Reading side-chain changes in a minibinder against an SCP2 domain

The target was an SCP2 domain-containing protein from Chloroflexota. The site lay mainly toward its C-terminal end, where helices, a short strand and loops presented a mixture of hydrophobic and polar side chains.

Target sequence: MPSALSTRVALELLFSLRGDAHLMNVADIFDEMVRLFPAEKATGLRARFLFRLGGEQGGDWTITIADQTCSVTPGLTEKPDVTISMDITDFLKMVRGELPPVVAFMQGKLKLQGDMDKAMKLQELFASIGTER

The starting binder, a helical minibinder of 82 residues, was: DDFSEEEQREGQYYIMDSGYKELLEKAREKGNISAEEAEERYRRFREAFAEFRRAADAGSEEEAEARAELLRFFDELAKLAA

Modelled complex:
């Protein structure tokens, strides 16, 4: 591949194109996150993450990571390793970088249940996207 | 099949500490704090964090106040990292 946009640059472009008022829907967001997934940093991670988003356009989405591959499916068919619960408006702020995940957690806007070791690994994975050059 | 309260608390403590460090790095990248200021903020955070961990591990009535103090650390730093 010729020189490609770095994950950080791609994320900044996503913010620029979508803006605070322009993010479309959750499915598109998960699709973009799957596209931007830093596979090289996910070695050894095998987990199902359930995102339970409350609110009018909310719902359940399962992010499956295994063999350095990330996929998304609506709903849940098997027990997740980690459940992340939050309102859809807070989730959108978090994706746009307006609400740091740790702040959302401290404010009670993001609730975590399940395998905390896997939750920590997910947090570290997304943090590397934000700080990668 | 369920994780103990202690295991969940320890994982959450790691998330809090690593999250604060991440915010410090972002604030430095934006030029809003110096390296010396980041070091001082982390030191003060670690003192408040130790108080919170002690209260949370003990189930103390002081846990809620200690958590509120930590939230102030996070809220202030988040503005500098934004």

Every structure and outcome here came from computer prediction, and none was measured at the bench. Each mutant was built on the best design so far, the incumbent, and compared with it. All changes were in the binder.

At the start, the binder's helix 1 laid Gln12 and Met16 against the target's Phe105, Tyr14 and Ile15 against its Met120, and Leu23 against its Pro100 and Val102. From helix 3, Leu70, Leu71 and Phe74 gathered around the target's Met106, while Asp75 hydrogen-bonded to its Gln107.

When Ser18→Lys was introduced into helix 1, predicted binding stayed about the same. The serine had made no steady contact, whereas the lysine lay against the target's Glu124 and formed a salt bridge with it. Exposed charge pairs compete with water and often earn little, which may be why the incumbent stayed.

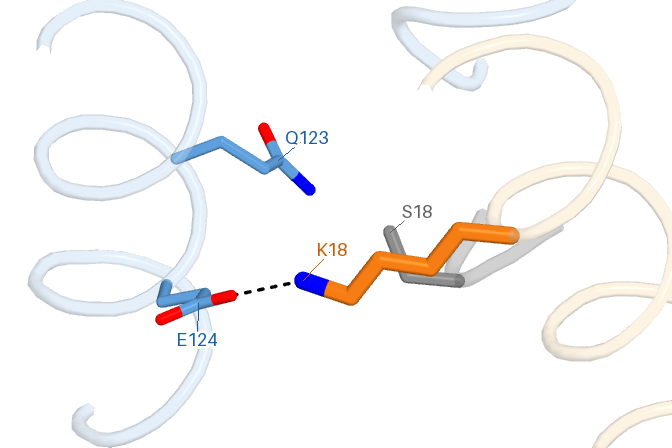
Ser18→Lys near the target's Gln123 and Glu124, with the old side chain in gray, the new one in orange and target residues in blue. Dashes in these pictures mark polar contacts in a single prediction; the text goes by what most predictions agree on, which may be fewer bonds.

Predicted affinity for the Arg67→Phe mutant stayed about level. This helix 3 arginine had only grazed the target's Phe105 and Met106. The ring settled onto Met106, but the binder's Leu70 lost its hold on that methionine, so one hydrophobic contact seemed simply to replace another.

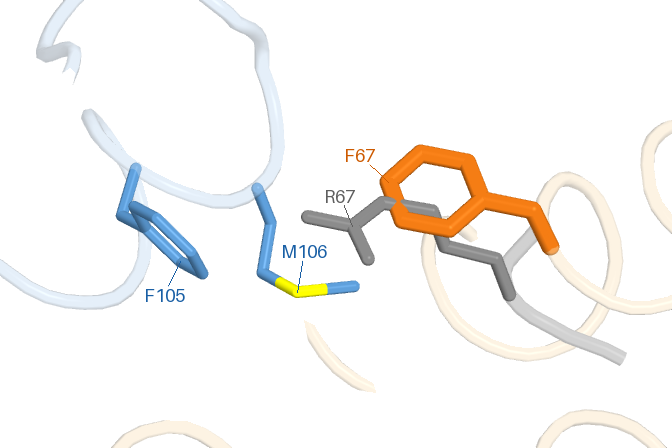
Arg67→Phe beside the target's Phe105 and Met106.

Phe74→Met, compared with the incumbent, produced looser predicted binding. The methionine in helix 3 still covered the target's Val102 and Met106, but the neighboring Asp75 lost its hydrogen bond to the target's Gln107. A flexible chain may have braced this part of the interface less well than the ring.

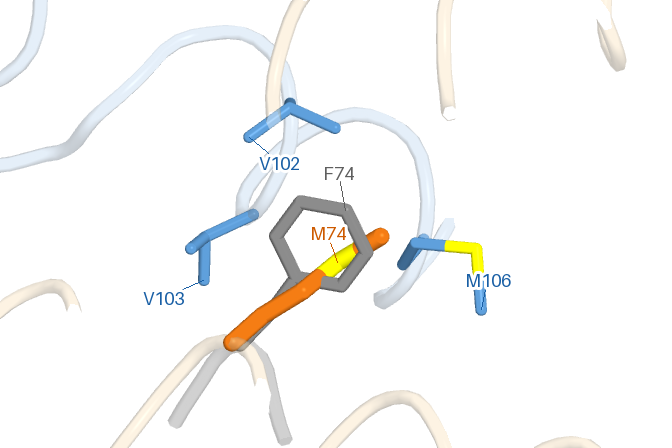
Phe74→Met with the target's Val102, Val103 and Met106.

Binding-wise, Ser18→Tyr + Gly19→Val + Leu70→Val + Phe74→Tyr was predicted to be severely impaired. No reliable bound arrangement emerged, so there were no new contacts to read. The binder's Gly19 had sat close to the target's Val102, perhaps leaving little room for valine, and the helix 3 changes altered side chains that had covered the target's Met106. No single change could be blamed.

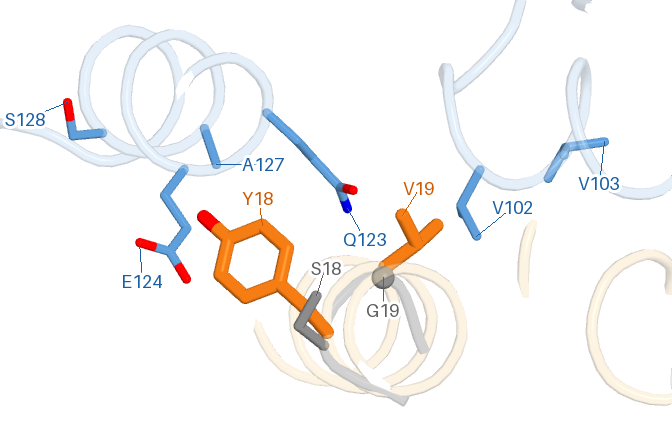
Ser18→Tyr and Gly19→Val laid onto the earlier design's pose, with the target's Val102, Val103, Gln123, Glu124, Ala127 and Ser128.

I'd call Ser18→Phe a winner for predicted binding, and it became the incumbent. Where serine had found no lasting partner, the ring lay across the target's Gln123, Glu124 and Ala127, and the backbone of the binder's Ile15 gained a hydrogen bond to Gln123. Polar side chains have hydrocarbon stems, and a broad ring probably covered those better than the lysine had.

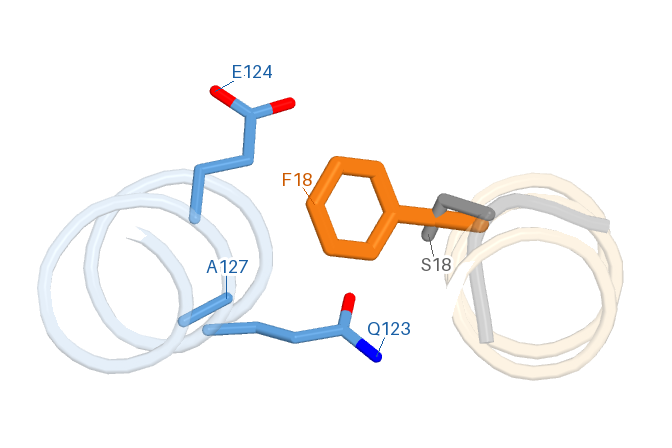
Ser18→Phe against the target's Gln123, Glu124 and Ala127.

With Phe3→Tyr + Phe18→Tyr + Glu22→His + Arg67→Lys, what the prediction showed was looser binding. The binder's Tyr3 kept the loop contacts with the target's Gly114 and Asp115, while His22 and Lys67 made firmer contact with its Ala127 and Met106, respectively. However, Tyr18 no longer reached Ala127, and the binder's Ile15 lost both its packing and its hydrogen bond with the target's Gln123. The added hydroxyl at position 18 was one possible cause, but it was not tested alone.

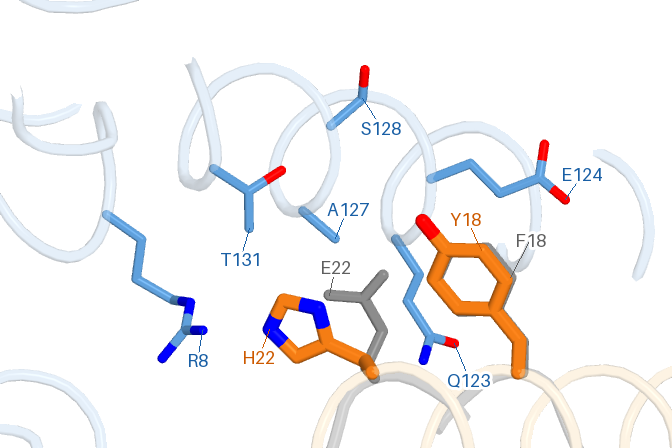
Phe18→Tyr and Glu22→His with the target's Arg8, Gln123, Glu124, Ala127, Ser128 and Thr131.

When Leu71→His went into helix 3, predicted binding weakened. Leucine had rested on the target's Met106 and Gln107; histidine kept Met106 and hydrogen-bonded to its backbone, but let go of Gln107. Over on helix 1, Tyr14 lost its packing and hydrogen bond with the target's Glu124, and Ile15 lost its bond to the target's Gln123. The local gain apparently did not cover those losses.

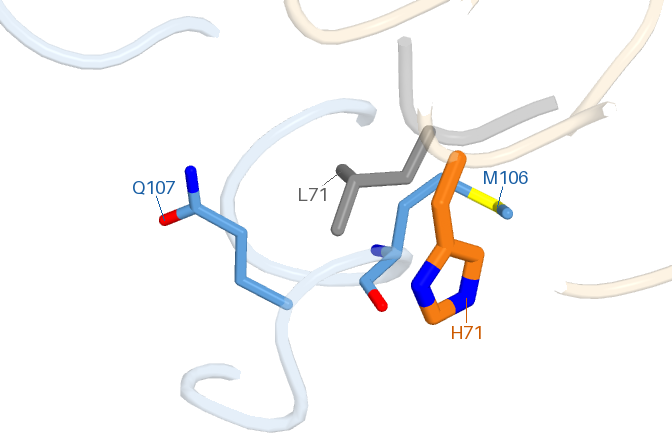
Leu71→His beside the target's Met106 and Gln107.

Predicted affinity for the Gln12→Glu mutant went up, making it the incumbent. Both side chains lay against the target's Phe105, and no salt bridge appeared. One turn away in helix 1, Gln8 switched its hydrogen bond from the backbone of the target's Gly114 to that of Leu112. That hinted at a small reseating, though the contacts did not really explain the gain.

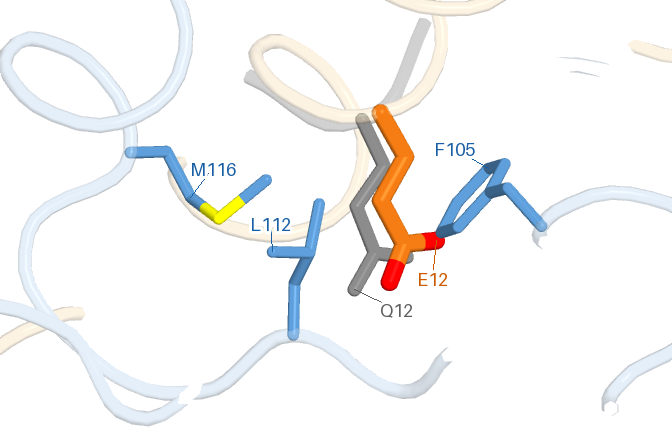
Gln12→Glu with the target's Phe105, Leu112 and Met116.

Lys26→Ala, set against the incumbent, gave roughly equivalent predicted binding, and was not kept. The helix 1 lysine had touched the target's Arg8, putting like charges close together. Alanine made no steady contact, so any relief from repulsion may have been offset by the lost packing.

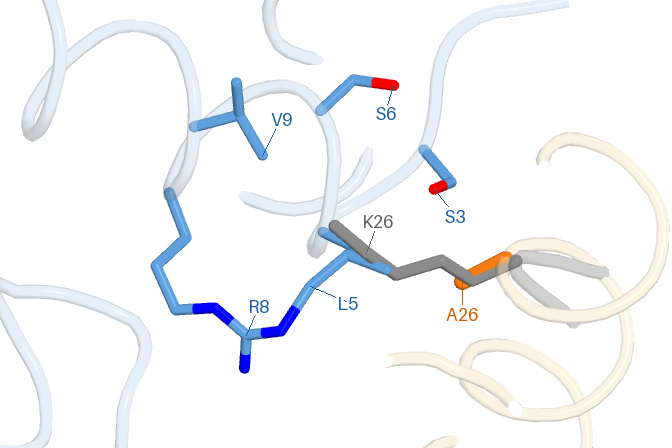
Lys26→Ala near the target's Ser3, Leu5, Ser6, Arg8 and Val9.

Binding-wise, the Glu29→Arg mutant was essentially unchanged in the prediction. Glutamate at this helix 1 position had no regular partner, and arginine only brushed the target's Thr131. The position seemed too peripheral for its charge to matter, and the incumbent stood.

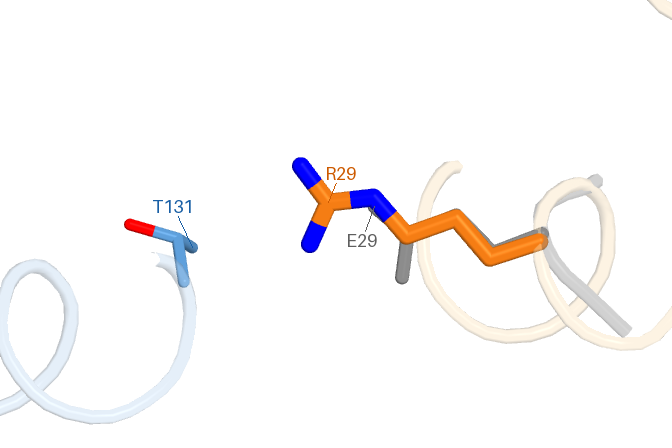
Glu29→Arg near the target's Thr131.

I'd call Glu7→Gln + Glu12→Asp + Ala78→Leu + Ala82→Met a heavy loser for predicted binding. Near the binder's C-terminus, Leu78 and Met82 reached the target's Val103 and Pro100, where the alanines had made little or no contact, but the whole binder shifted. Its Asp12 stayed on the target's Phe105, while Gln7 and Gln8 came away from the target's Met116 and Tyr14 from its Glu124. The added bulk may have levered helix 1 out of place, although these changes were not separated.

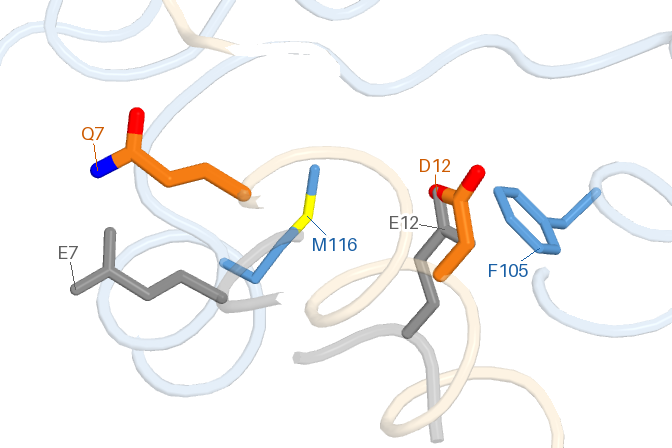
Glu12→Asp and Glu7→Gln with the target's Phe105 and Met116.

On introducing Glu12→Leu + Tyr14→Phe + Glu22→Lys, what we saw was far looser predicted binding. The complex had no trustworthy pose. These helix 1 changes removed the acid beside the target's Phe105, deleted the hydroxyl that had bonded to its Glu124, and reversed a charge resting on its Ala127. Any of them could have contributed.

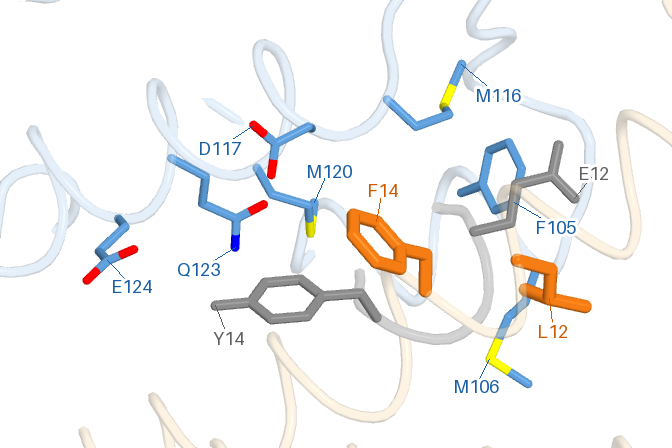
Tyr14→Phe and Glu12→Leu with the target's Phe105, Met106, Met116, Asp117, Met120, Gln123 and Glu124.

When Phe3→Pro was introduced into the N-terminal loop, predicted binding held about steady. Phenylalanine had covered the target's Gly114 and Asp115, and proline kept only Gly114. The ring therefore looked dispensable, though it stayed in the incumbent.

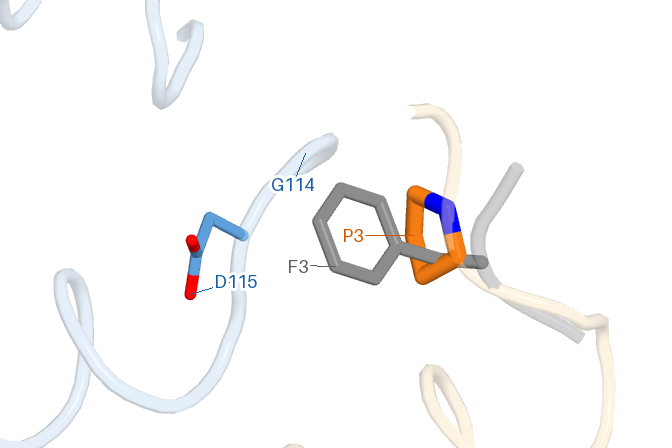
Phe3→Pro beside the target's Gly114 and Asp115.

Predicted affinity for the Leu23→Phe mutant dropped sharply. The helix 1 leucine had fitted against the target's Pro100 and Val102, but the ring held only Pro100. The binder's Ile15 and Asp75 also lost their hydrogen bonds to the target's Gln123 and Gln107, and its Glu22 left the target's Ala127. Losses on both helices suggested that the ring was too bulky for this spot and disturbed the overall fit.

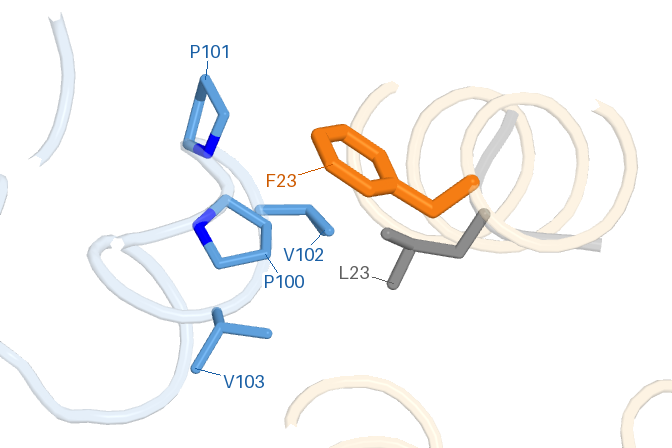
Leu23→Phe with the target's Pro100, Pro101, Val102 and Val103.

Phe74→Val, compared with the incumbent, produced weaker predicted binding. Valine kept the target's Met106 but traded its Val102 for Val103, and the bond from the binder's Asp75 to the target's Gln107 disappeared, as it had with methionine. Hydrophobicity alone was apparently not enough here, and valine may have been too short to span the patch.

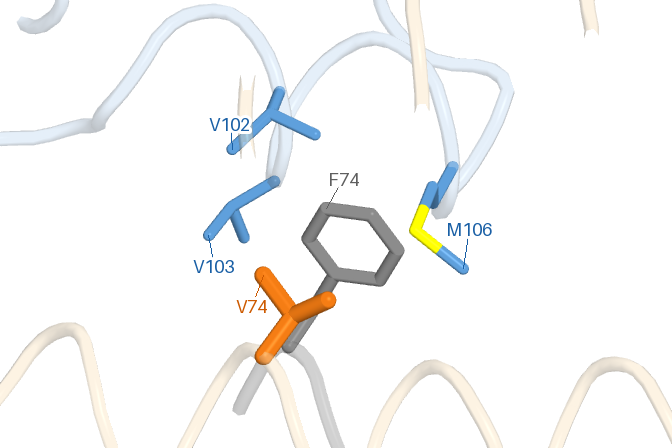
Phe74→Val with the target's Val102, Val103 and Met106.

Binding-wise, Asp2→Asn + Ile15→Tyr + Leu71→Lys + Phe74→Ile was predicted to be improved, and all four changes were carried forward. Ile15 had touched the target's Met120 and Gln123. Tyrosine kept those, hydrogen-bonded to Gln123, and extended to Phe105, Leu112 and Met116, a largely hydrophobic surface well suited to a ring. The binder's Ile74 spanned the target's Val102, Val103 and Met106, Lys71 preserved leucine's contacts with Met106 and Gln107, and Asn2 had no steady partner.

The surroundings adjusted too. The binder's Gln8 bonded to the backbone of the target's Gly114 again, Glu22 bonded to the target's Gln123, Phe18 exchanged the target's Ala127 for Met120, and Tyr14 left the target's Glu124. Tyr15 made the most conspicuous new contacts, but no mutant isolated its contribution.

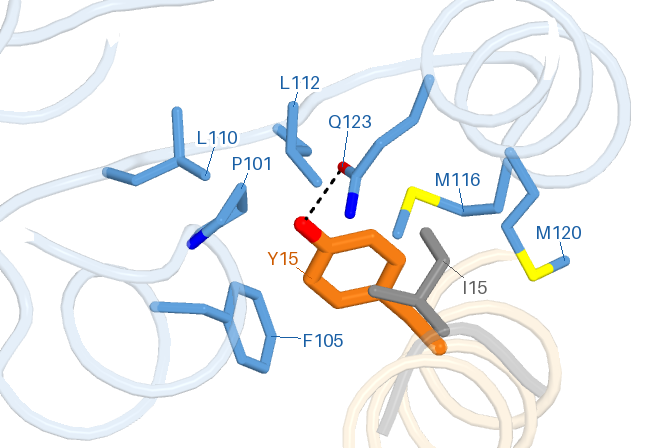
Ile15→Tyr among the target's Pro101, Phe105, Leu110, Leu112, Met116, Met120 and Gln123.

I'd call Glu29→Arg, tried on this new incumbent, neutral for predicted binding. Both the old and new side chains merely skimmed the target's Thr131, so there was little to gain or lose, and the change was set aside.

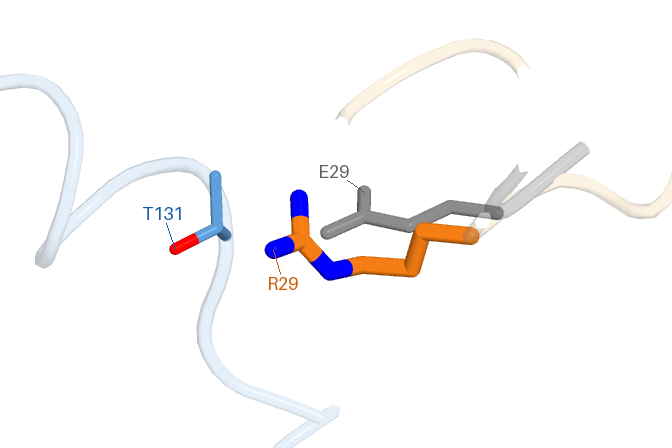
Glu29→Arg beside the target's Thr131.

With Glu12→Asp + Tyr14→Arg + Glu29→Arg, what the prediction showed was tighter binding, and this mutant took over. Tyr14 had by now been only grazing the target's Met120, whereas arginine formed a salt bridge with its Asp117. The binder's Asp12 remained on the target's Phe105, and Arg29 still just brushed its Thr131. Elsewhere, the binder's Asn2 gained a hydrogen bond to the target's Lys79, and Glu22 settled against its Gln123. The salt bridge was a plausible explanation, but could not be separated from the shortening at position 12.

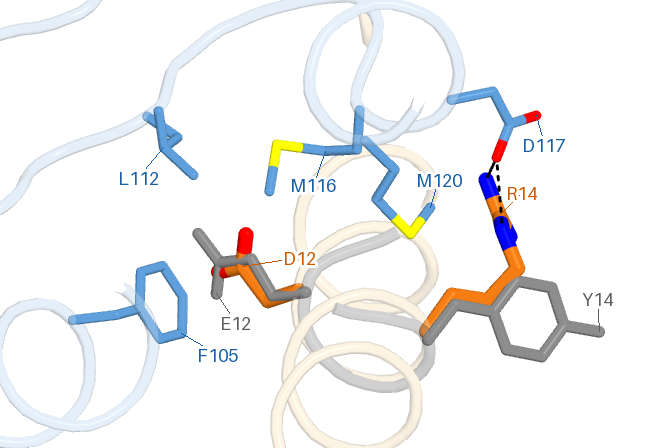
Glu12→Asp and Tyr14→Arg with the target's Phe105, Leu112, Met116, Asp117 and Met120.

When Arg29→Glu was introduced, predicted binding remained much the same, so arginine stayed. Contact with the target's Thr131 was marginal either way, and the binder's Asn2 lost its bond to the target's Lys79 at no evident cost. This pointed to positions 12 and 14, singly or together, as the source of the preceding gain.

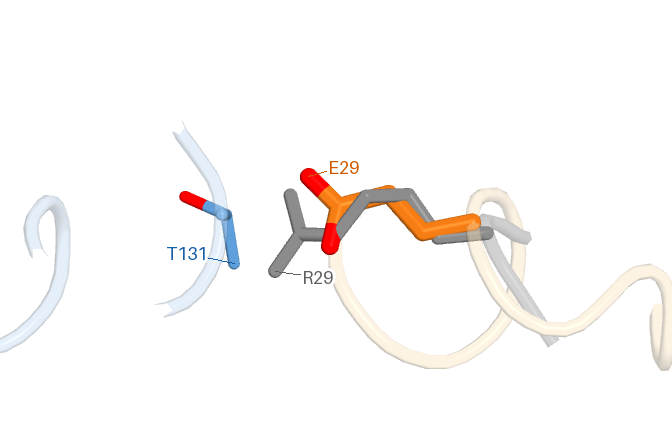
Arg29→Glu near the target's Thr131.

The best design overall therefore carried Asp2→Asn + Gln12→Asp + Tyr14→Arg + Ile15→Tyr + Ser18→Phe + Glu29→Arg + Leu71→Lys + Phe74→Ile. It was predicted to bind far better than the starting binder, with a confidently modelled interface.

Final sequence: DNFSEEEQREGDYRYMDFGYKELLEKARRKGNISAEEAEERYRRFREAFAEFRRAADAGSEEEAEARAELKRFIDELAKLAA

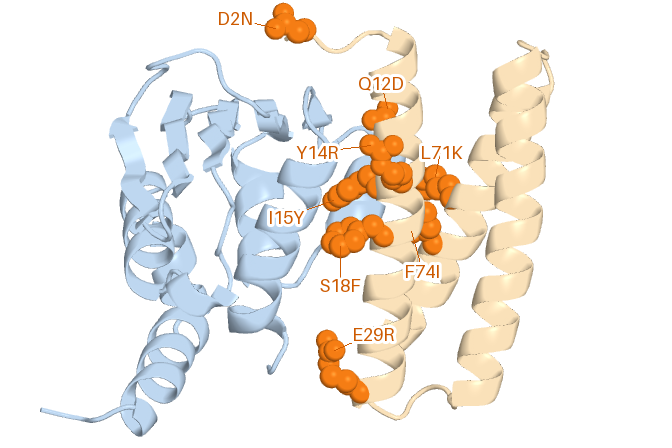
The whole final complex, with the target in pale blue, the binder in pale orange and side chains that differ from the start as orange spheres.

For this target, the predictions favored close-fitting hydrophobic coverage with polar partners around it. On the binder's helix 1, that meant phenylalanine at 18 over the target's Met120, Gln123 and Glu124, and leucine at 23 against its Pro100 and Val102. An acid at 12 beside the target's Phe105 was preferred to glutamine, and Met16 stayed on the target's Phe105 and Met106 without being varied. Tyrosine at 15, reaching from the target's Phe105 to Gln123, and arginine at 14, paired with its Asp117, were favored only as parts of combinations. The binder's Gln8 and Glu22 supplied hydrogen bonds to the target's backbone and to its Gln123, respectively.

On helix 3, the predictions favored surrounding the target's Met106, with leucine or lysine at 71 also touching its Gln107 and phenylalanine or isoleucine at 74 also covering its Val102; lysine and isoleucine were tested only in combination. The changes tried at binder positions 3, 26, 29 and 67 mattered little on their own. The predictions argued against phenylalanine at 23, histidine at 71, and methionine or valine at 74, and more tentatively against extra bulk at 19, 78 and 82. Above all, they disfavored buying a new local contact at the cost of helix 1's fit against the target.